# Shaping an antibody interface against a transposase

The target was a transposase from Actinomycetes: MAVEFVGIDPSTDRDHCPTVWVDPDAQEILFQGWNPRPETQADCEGTSPANGPVPDNEAIVRLPARMVPMIREACDAIERAQLR

The starting antibody Fv, numbered sequentially along each chain, was: VH: QVQLQESGPGLVKPSETLSLTCTVSGGPLILKHVLNGWIRQPPGKGLEWIGSIVLGEITEYNPSLKSRVTISVDTSKNQFSLKMNSMTAADTAVYYCARRELDVFRLGGRLDVELFVYWGQGTLVTVSS VL: QSALTQPPSVSGAPGQRVAISCTGSSADVELKASVHWYQQLPRTAPKLLIYGSDERASGVPDRFSGSQSGTSASLVITGLQPEDEADYFCQSLDIDENAQVFGTGTKVTVL

Predicted structure:
């Protein structure tokens, strides 16, 4: 089973688009979003209980609020997969 | 085919509230990859995005207008609406409703998109005493 | 919130090539989202021509093409026709402000 498409930002198109997928076998939700501005990155790092800056194998991404319904759909899909 | 039509007053007095409605025909108001919104064009000038609503839930507004704009839906009438408070002469413009629709489809084992943008014919709103 | 910059006008004779640029508010501002192009014939609503920087909308002739690189995008009309006389607007998303932004507009005149 490959990742399953859930939704894409309707304000953009096929390039540079916030996007949400689910991978039910891995039990993960996948996000594509914009890179944070430097001040947003710093604020996230300064308000996290995690120690130190975000490491190279991790990332912070921005998703606009209009993606929330599609994020909710992804959450519901993962929850249904666990109940099987 | 999807069609959009604006309705509302053509004349608004200064400091009053503009209220416009867009009626969607030929398709549902609300779909997952659809964004409905408002754009205006002052006479002889360019286009300015006012705001948009997705899934009848999430609104986003032009930051310069946000304090006085509200977009809402009425699903029973297949309509979405604009309210803009505190109108001035600078707000005189043609007001368009518009719908951005992404058609997501499978092509050769991959997903692809086609974009459709539907516009109403526009309604001139004049702000004058 | 800043408008995208376009030349106010371009002109060409029938059959010629014209190009319209679309840039951020300053010369060194990166275009971080795809650029779309609209045609607006006199006294009508705009119509989508190009989306995703280079994809033609349904029914748009091959003589219209788009491209995008770094700080600018371009709409090219080859084989210019009298019916191409219109205003042309670019549009993009300002991903920092999360706001739709239109270009200042370009009037194309066919000589």
């Amino acid at each position: 089973m490959a990742v399953e498409f859930v939704g894409i930002d309707p304000s953009t198109d096929r390039d540079h688009c916030p996007t949400v997928w689910v991978d039910p076998d891995a039990q993960e939700i996948l996000f594509q979003g914009w890179n944070p501005r430097p001040e947003t990155q710093a604020d996230c790092e300064g308000t996290s209980p995690a120690n130190g800056p975000v490491p190279d194998n991790e990332a912070i991404v921005r998703l606009p609020a209009r993606m929330v319904p599609m994020i909710r759909e992804a959450c519901d899909a993962i929850e249904r997969a666990q109940l099987r | 085919q999807v069609q959009l039509q604006e309705s509302g007053p053509g004349l608004v007095k200064p400091s009053e509230t503009l209220s416009l409605t867009c009626t969607v025909s030929g398709g549902p108001l609300i779909l997952k990859h659809v964004l409905n919104g408002w754009i205006r064009q002052p006479p002889g000038k360019g286009l300015e995005w006012i705001g948009s609503i997705v899934l009848g839930e999430i609104t986003e507004y032009n930051p310069s207008l946000k304090s006085r704009v509200t977009i809402s839906v009425d699903t029973s009438k297949n309509q979405f609406s604009l309210k803009m408070n505190s109108m001035t002469a600078a707000d005189t413009a043609v007001y368009y409703c518009a719908r951005r629709e992404l058609d997501v489809f499978r092509l050769g084992g991959r997903l692809d998109v086609e974009l459709f943008v539907y516009w109403g014919q526009g309604t001139l709103v004049t702000v004058s005493s | 919130q800043s408008a995208l910059t376009q030349p106010p006008s371009v002109s060409g004779a029938p059959g010629q090539r014209v190009a319209i640029s679309c840039t951020g508010s300053s010369a060194d501002v990166e275009l971080k989202a795809s650029v779309h192009w609209y045609q607006q014939l006199p006294r009508t609503a705009p119509k989508l021509l190009i989306y995703g920087s280079d994809e033609r909308a349904s029914g748009v002739p091959d003589r219209f093409s788009g491209s995008q690189s770094g700080t600018s995008a371009s709409l090219v009309i080859t084989g210019l026709q009298p019916e191409d006389e219109a205003d042309y607007f670019c549009q993009s998303l300002d991903i920092d402000e999360n706001a739709q932004v239109f270009g200042t507009g370009t009037k194309v005149t066919v000589l």

All structures and binding effects described here were predicted by computation, not measured in a laboratory.

## The light chain at target D13

The first mutant combined heavy V104P with light G52Y, and in silico its affinity declined relative to the starting design. Heavy P104 still lay against target F5. Light G52 had made a backbone hydrogen bond to target D13, whereas the tyrosine rested against target D13 and R14. The lost bond or a proline constraining CDR-H3 could have been responsible, and neither replacement was kept.

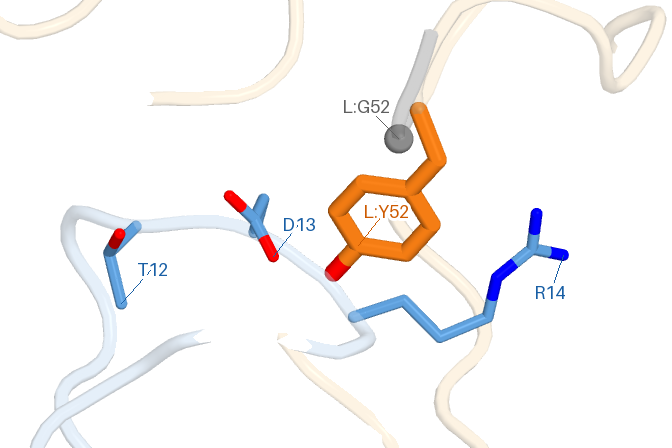
Light G52Y beside target T12, D13 and R14, with the old side chain gray, the new one orange and target residues blue. Each close-up shows one of several predicted models, with close polar atoms joined by dashes; only those that persist from model to model count as bonds in the text.

With heavy V54D and light H36Y applied, binding was expected to stay about the same. Heavy D54 touched target R66 as valine had, forming no salt bridge despite its charge. Light Y36 turned a packing contact with target D13 into a hydrogen bond. Losses elsewhere, including the salt bridge from heavy E57 to target R72, may have offset that bond. The starting design remained the current lead.

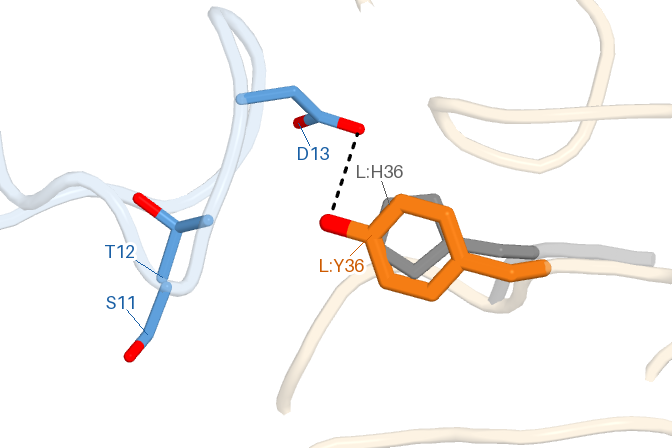
Light H36Y with target S11, T12 and D13.

Binding was next computed for light Y51R with light G52P, and the result was a gain. Light Y51, a framework residue, had only grazed target D13. Arginine formed a salt bridge with it, although this put a positive charge near target R14. Light P52 gave up glycine's hydrogen bond and settled against target D13 and D15.

Around them, light S34 moved its hydrogen bond from target D13 to D15, light S53 also bonded to that aspartate, and heavy L115 met target D13. Fuller engagement of this acidic loop probably explained the gain, and the pair was carried forward.

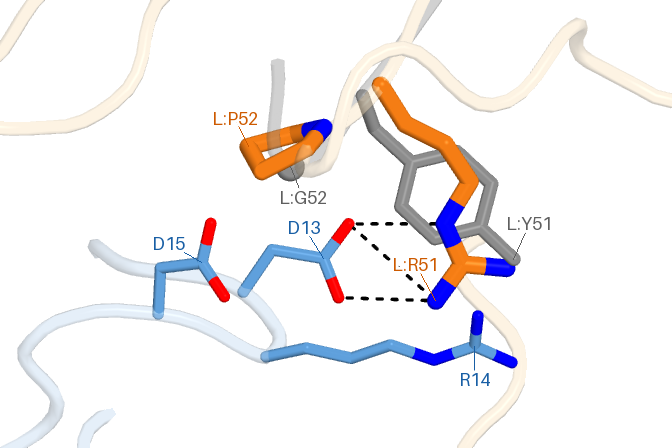
Light Y51R and G52P with target D13, R14 and D15.

## Around target W34 and R66

Following heavy V54T and light N98D, the target was predicted to be bound better than by the current lead. Threonine, similar in shape to valine, stayed against target R66. Light D98 converted a hydrogen bond with that arginine into a salt bridge and also touched target W34, while the backbone of light D96 gained a bond to target R62. Both replacements were kept.

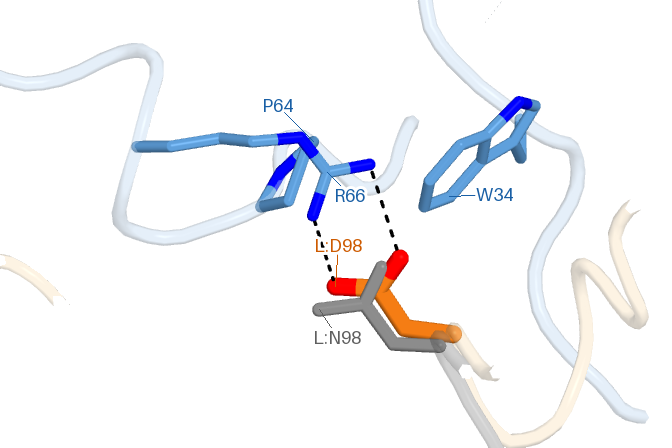
Light N98D with target W34, P64 and R66.

The mutant carrying heavy G108L and the reversal light D98N had a modelled affinity on par with the current lead. Heavy position 108 made no lasting target contact with either residue. Light N98 returned to hydrogen bonding with target R66 but still touched target W34. This cautioned against crediting the previous gain to the salt bridge alone. The current lead stood, with light D98.

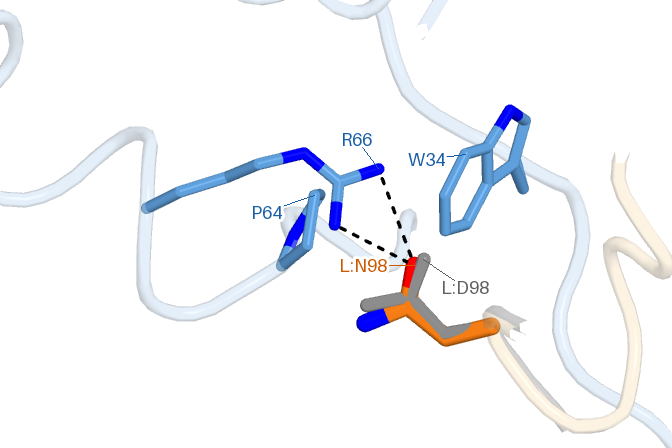
Light D98N with target W34, P64 and R66.

## The heavy chain along target P10 to R14

When heavy L35D and heavy V113W were applied, binding was predicted to weaken. Heavy L35 had covered target P10 and S11, whereas aspartate offered only a hydrogen bond to the serine. Heavy W113 lay against target R14 as valine had. Target D13 lost both its salt bridge to light R51 and its contact with heavy L115. Either a partly buried charge or the bulky ring could have disturbed the fit, and the pair was dropped.

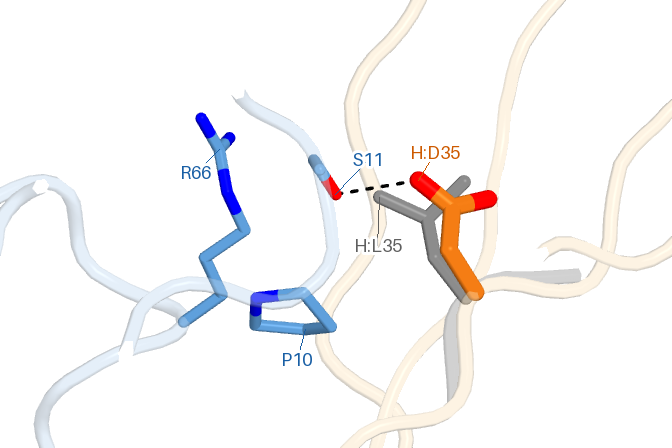
Heavy L35D with target P10, S11 and R66.

For heavy R100N with heavy L115T, the computed result was a loss of binding. In the current lead, heavy R100 hydrogen bonded to the backbone of target P10 and T12, but the shorter asparagine reached only the proline. Heavy T115 scarcely met target D13, where leucine had packed. Both replacements thinned the contact with this loop, so their effects could not be separated, and neither was kept.

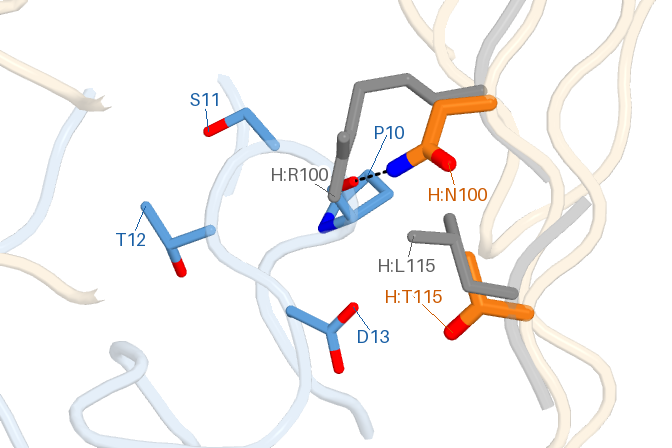
Heavy R100N and L115T with target P10, S11, T12 and D13.

Following heavy R100N and light Q100L, the target was expected to be bound less well than by the current lead. The bond to target T12 vanished again, and light L100 could not reproduce glutamine's hydrogen bond to target S11. Heavy L111 shifted from target F5 to R14, and heavy L115 left target D13. Two discarded mutants now suggested that the reach of heavy R100 mattered, though neither isolated it.

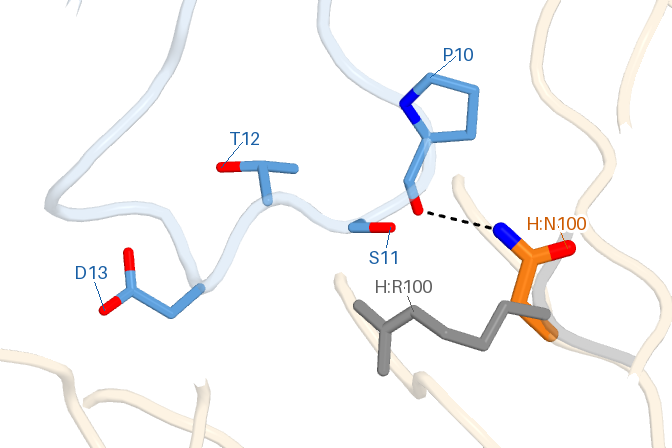
Heavy R100N with target P10, S11, T12 and D13.

In silico, heavy V34S with heavy L102Y lowered affinity. Heavy position 34 only brushed target P10 before and after. Heavy Y102 kept leucine's contact with that proline and added a hydrogen bond to the backbone of target T12. However, heavy L115 lost target D13, and light D96 traded its bond to target R62 for a salt bridge with target R37. The new polar contacts apparently did not repay the disturbance, and the current lead stood.

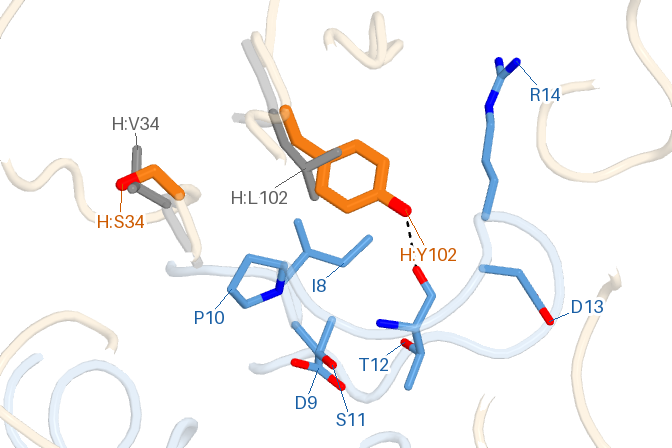
Heavy V34S and L102Y along target I8 to R14.

## CDR-L3, CDR-H1 and the target helix

With heavy L115H and light D96W applied, predicted binding held roughly steady. Histidine preserved the contact with target D13, which suggested that heavy position 115 did not strictly need leucine. Light W96 spread over target N35, P36, R37 and R62, but lacked the earlier backbone bond to the last of these. The broader contact brought no net benefit in this pair, which was not adopted.

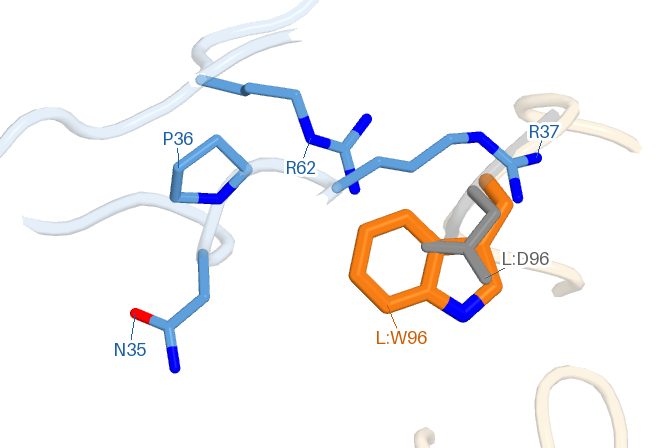
Light D96W with target N35, P36, R37 and R62.

Binding was then modelled for heavy K32I with heavy L35P, and the result was a large loss. The mutant could not be placed reliably on the target, so its contacts were unknown. Heavy K32 had bonded to the backbone of target V6, lain against target M70 and paired with target E73, while heavy L35 had covered target P10 and S11. Isoleucine lacked lysine's charge, and proline may have distorted CDR-H1. Both were discarded.

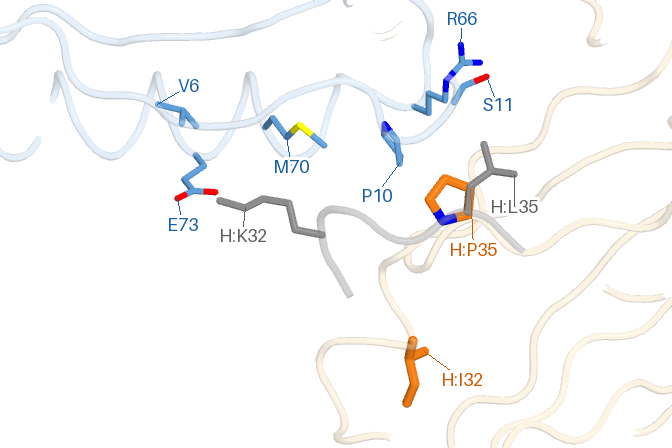
Heavy K32I and L35P laid onto the earlier design's pose, with target V6, P10, S11, R66, M70 and E73.

Following heavy L55M and light I95V, the target was predicted to be bound about as well as before. Methionine took over leucine's contact with target P69. Valine retained both the packing against target W34 and the backbone bond to target R62, and light E97 gained a salt bridge to target R37. These conservative hydrophobic replacements seemed tolerated but were not carried forward.

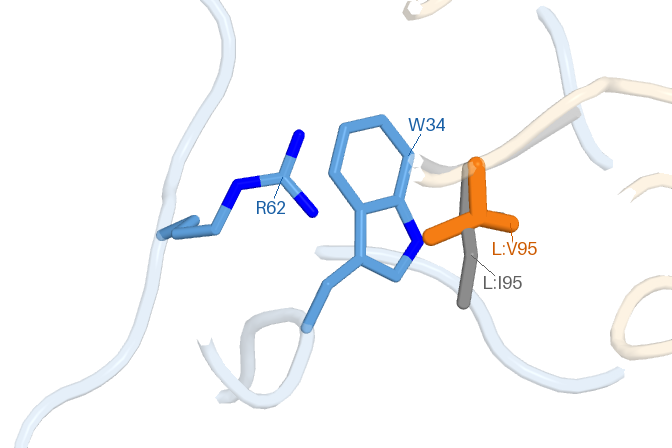
Light I95V with target W34 and R62.

## CDR-L2 and the heavy chain's hydrophobic contacts

In silico, the mutant with heavy V104I and light S53F improved on the current lead's affinity. The slightly larger heavy I104 remained against target F5. Light F53 exchanged serine's hydrogen bond to target D15 for packing across target R14 and D15. New backbone hydrogen bonds joined light S34 to target D15 and light P52 to target R14, although heavy D112 lost its salt bridge to that arginine. A closer fit plausibly outweighed the losses, and this mutant became the current lead.

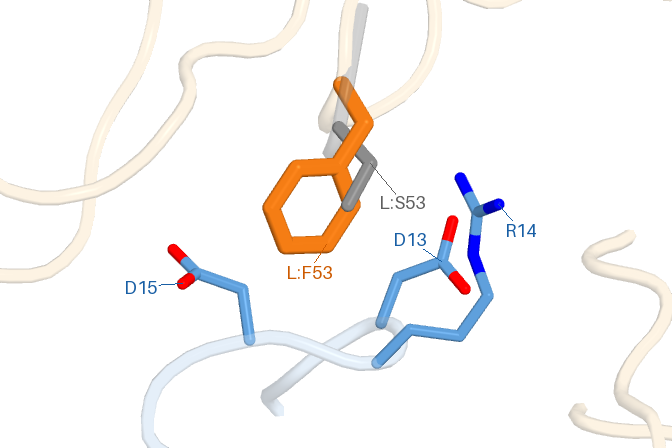
Light S53F with target D13, R14 and D15.

When heavy I58F and light E55L were applied, binding was expected to remain much the same. Phenylalanine kept the helix contacts with target A65, R66 and P69 and added target V68. Light L55 packed against target R14 in place of a salt bridge, and heavy V113 lost touch with that arginine. Gains and losses may have cancelled, and the current lead was retained.

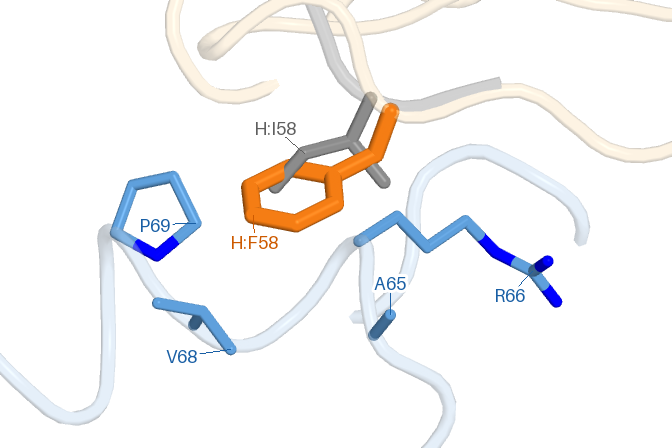
Heavy I58F with target A65, R66, V68 and P69.

For heavy I30L with heavy L35S, computed binding came out level with the current lead. Heavy position 30 had no consistent target contact in either form. Heavy S35 still touched target P10 but not target S11, which gained a hydrogen bond from heavy E60. Leucine therefore seemed dispensable at heavy position 35, and the earlier losses may have reflected charge, backbone strain or the accompanying replacements. The pair was not adopted.

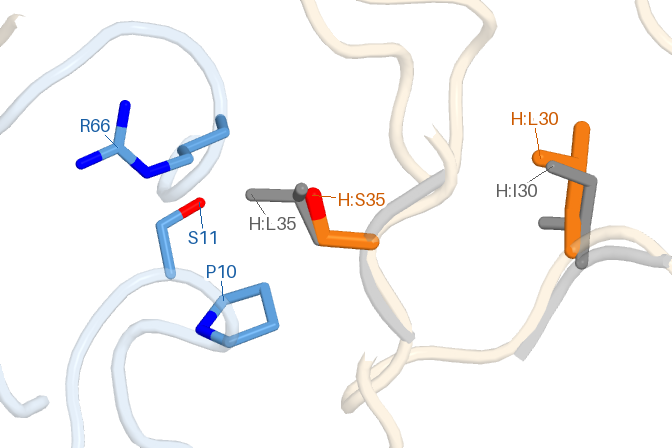
Heavy I30L and L35S with target P10, S11 and R66.

## The whole interface

The best design carried heavy V54T and V104I with light Y51R, G52P, S53F and N98D. It was predicted to bind far better than the starting design, with a confidently modelled interface.

Its sequence was: VH: QVQLQESGPGLVKPSETLSLTCTVSGGPLILKHVLNGWIRQPPGKGLEWIGSITLGEITEYNPSLKSRVTISVDTSKNQFSLKMNSMTAADTAVYYCARRELDIFRLGGRLDVELFVYWGQGTLVTVSS VL: QSALTQPPSVSGAPGQRVAISCTGSSADVELKASVHWYQQLPRTAPKLLIRPFDERASGVPDRFSGSQSGTSASLVITGLQPEDEADYFCQSLDIDEDAQVFGTGTKVTVL

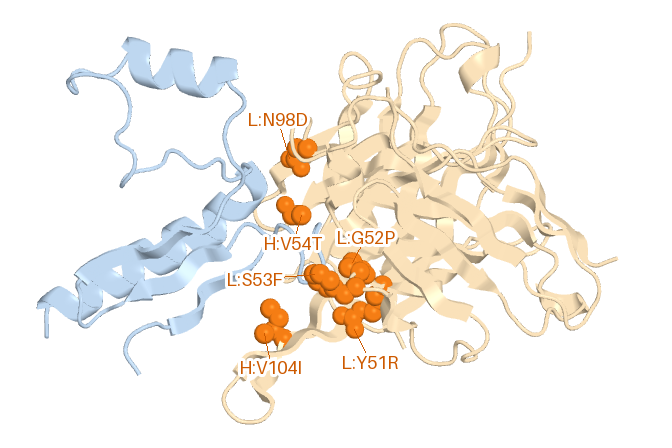
The final complex, with the target pale blue, the binder pale orange and side chains that differ from the start as orange spheres.

The predictions favored close engagement of the target loop from P10 to D15. On the light chain, that meant arginine at 51 to pair with target D13, proline at 52 and an aromatic ring at 53. On the heavy chain, it meant a long hydrogen bond donor at 100, an uncharged residue such as leucine or serine at 35, and a side chain at 115 large enough to reach target D13. Because replacements came in pairs, these individual preferences remained inferences.

Around that loop, the favored design set heavy K32 against target E73, heavy H33 against target I8, and hydrophobic heavy I104 and L111 against target F5. Nonpolar residues at heavy 55 and 58 covered the target helix, and those at light 93 and 95 covered target W34. Target R66 was met by a compact residue at heavy 54 and by aspartate or asparagine at light 98.

The predictions disfavored mutants that shortened heavy R100, put aspartate at heavy 35, or combined heavy P104 with light Y52, and several weaker mutants shared a lost contact between heavy 115 and target D13. Above all, they argued against removing heavy K32 while placing proline at heavy 35.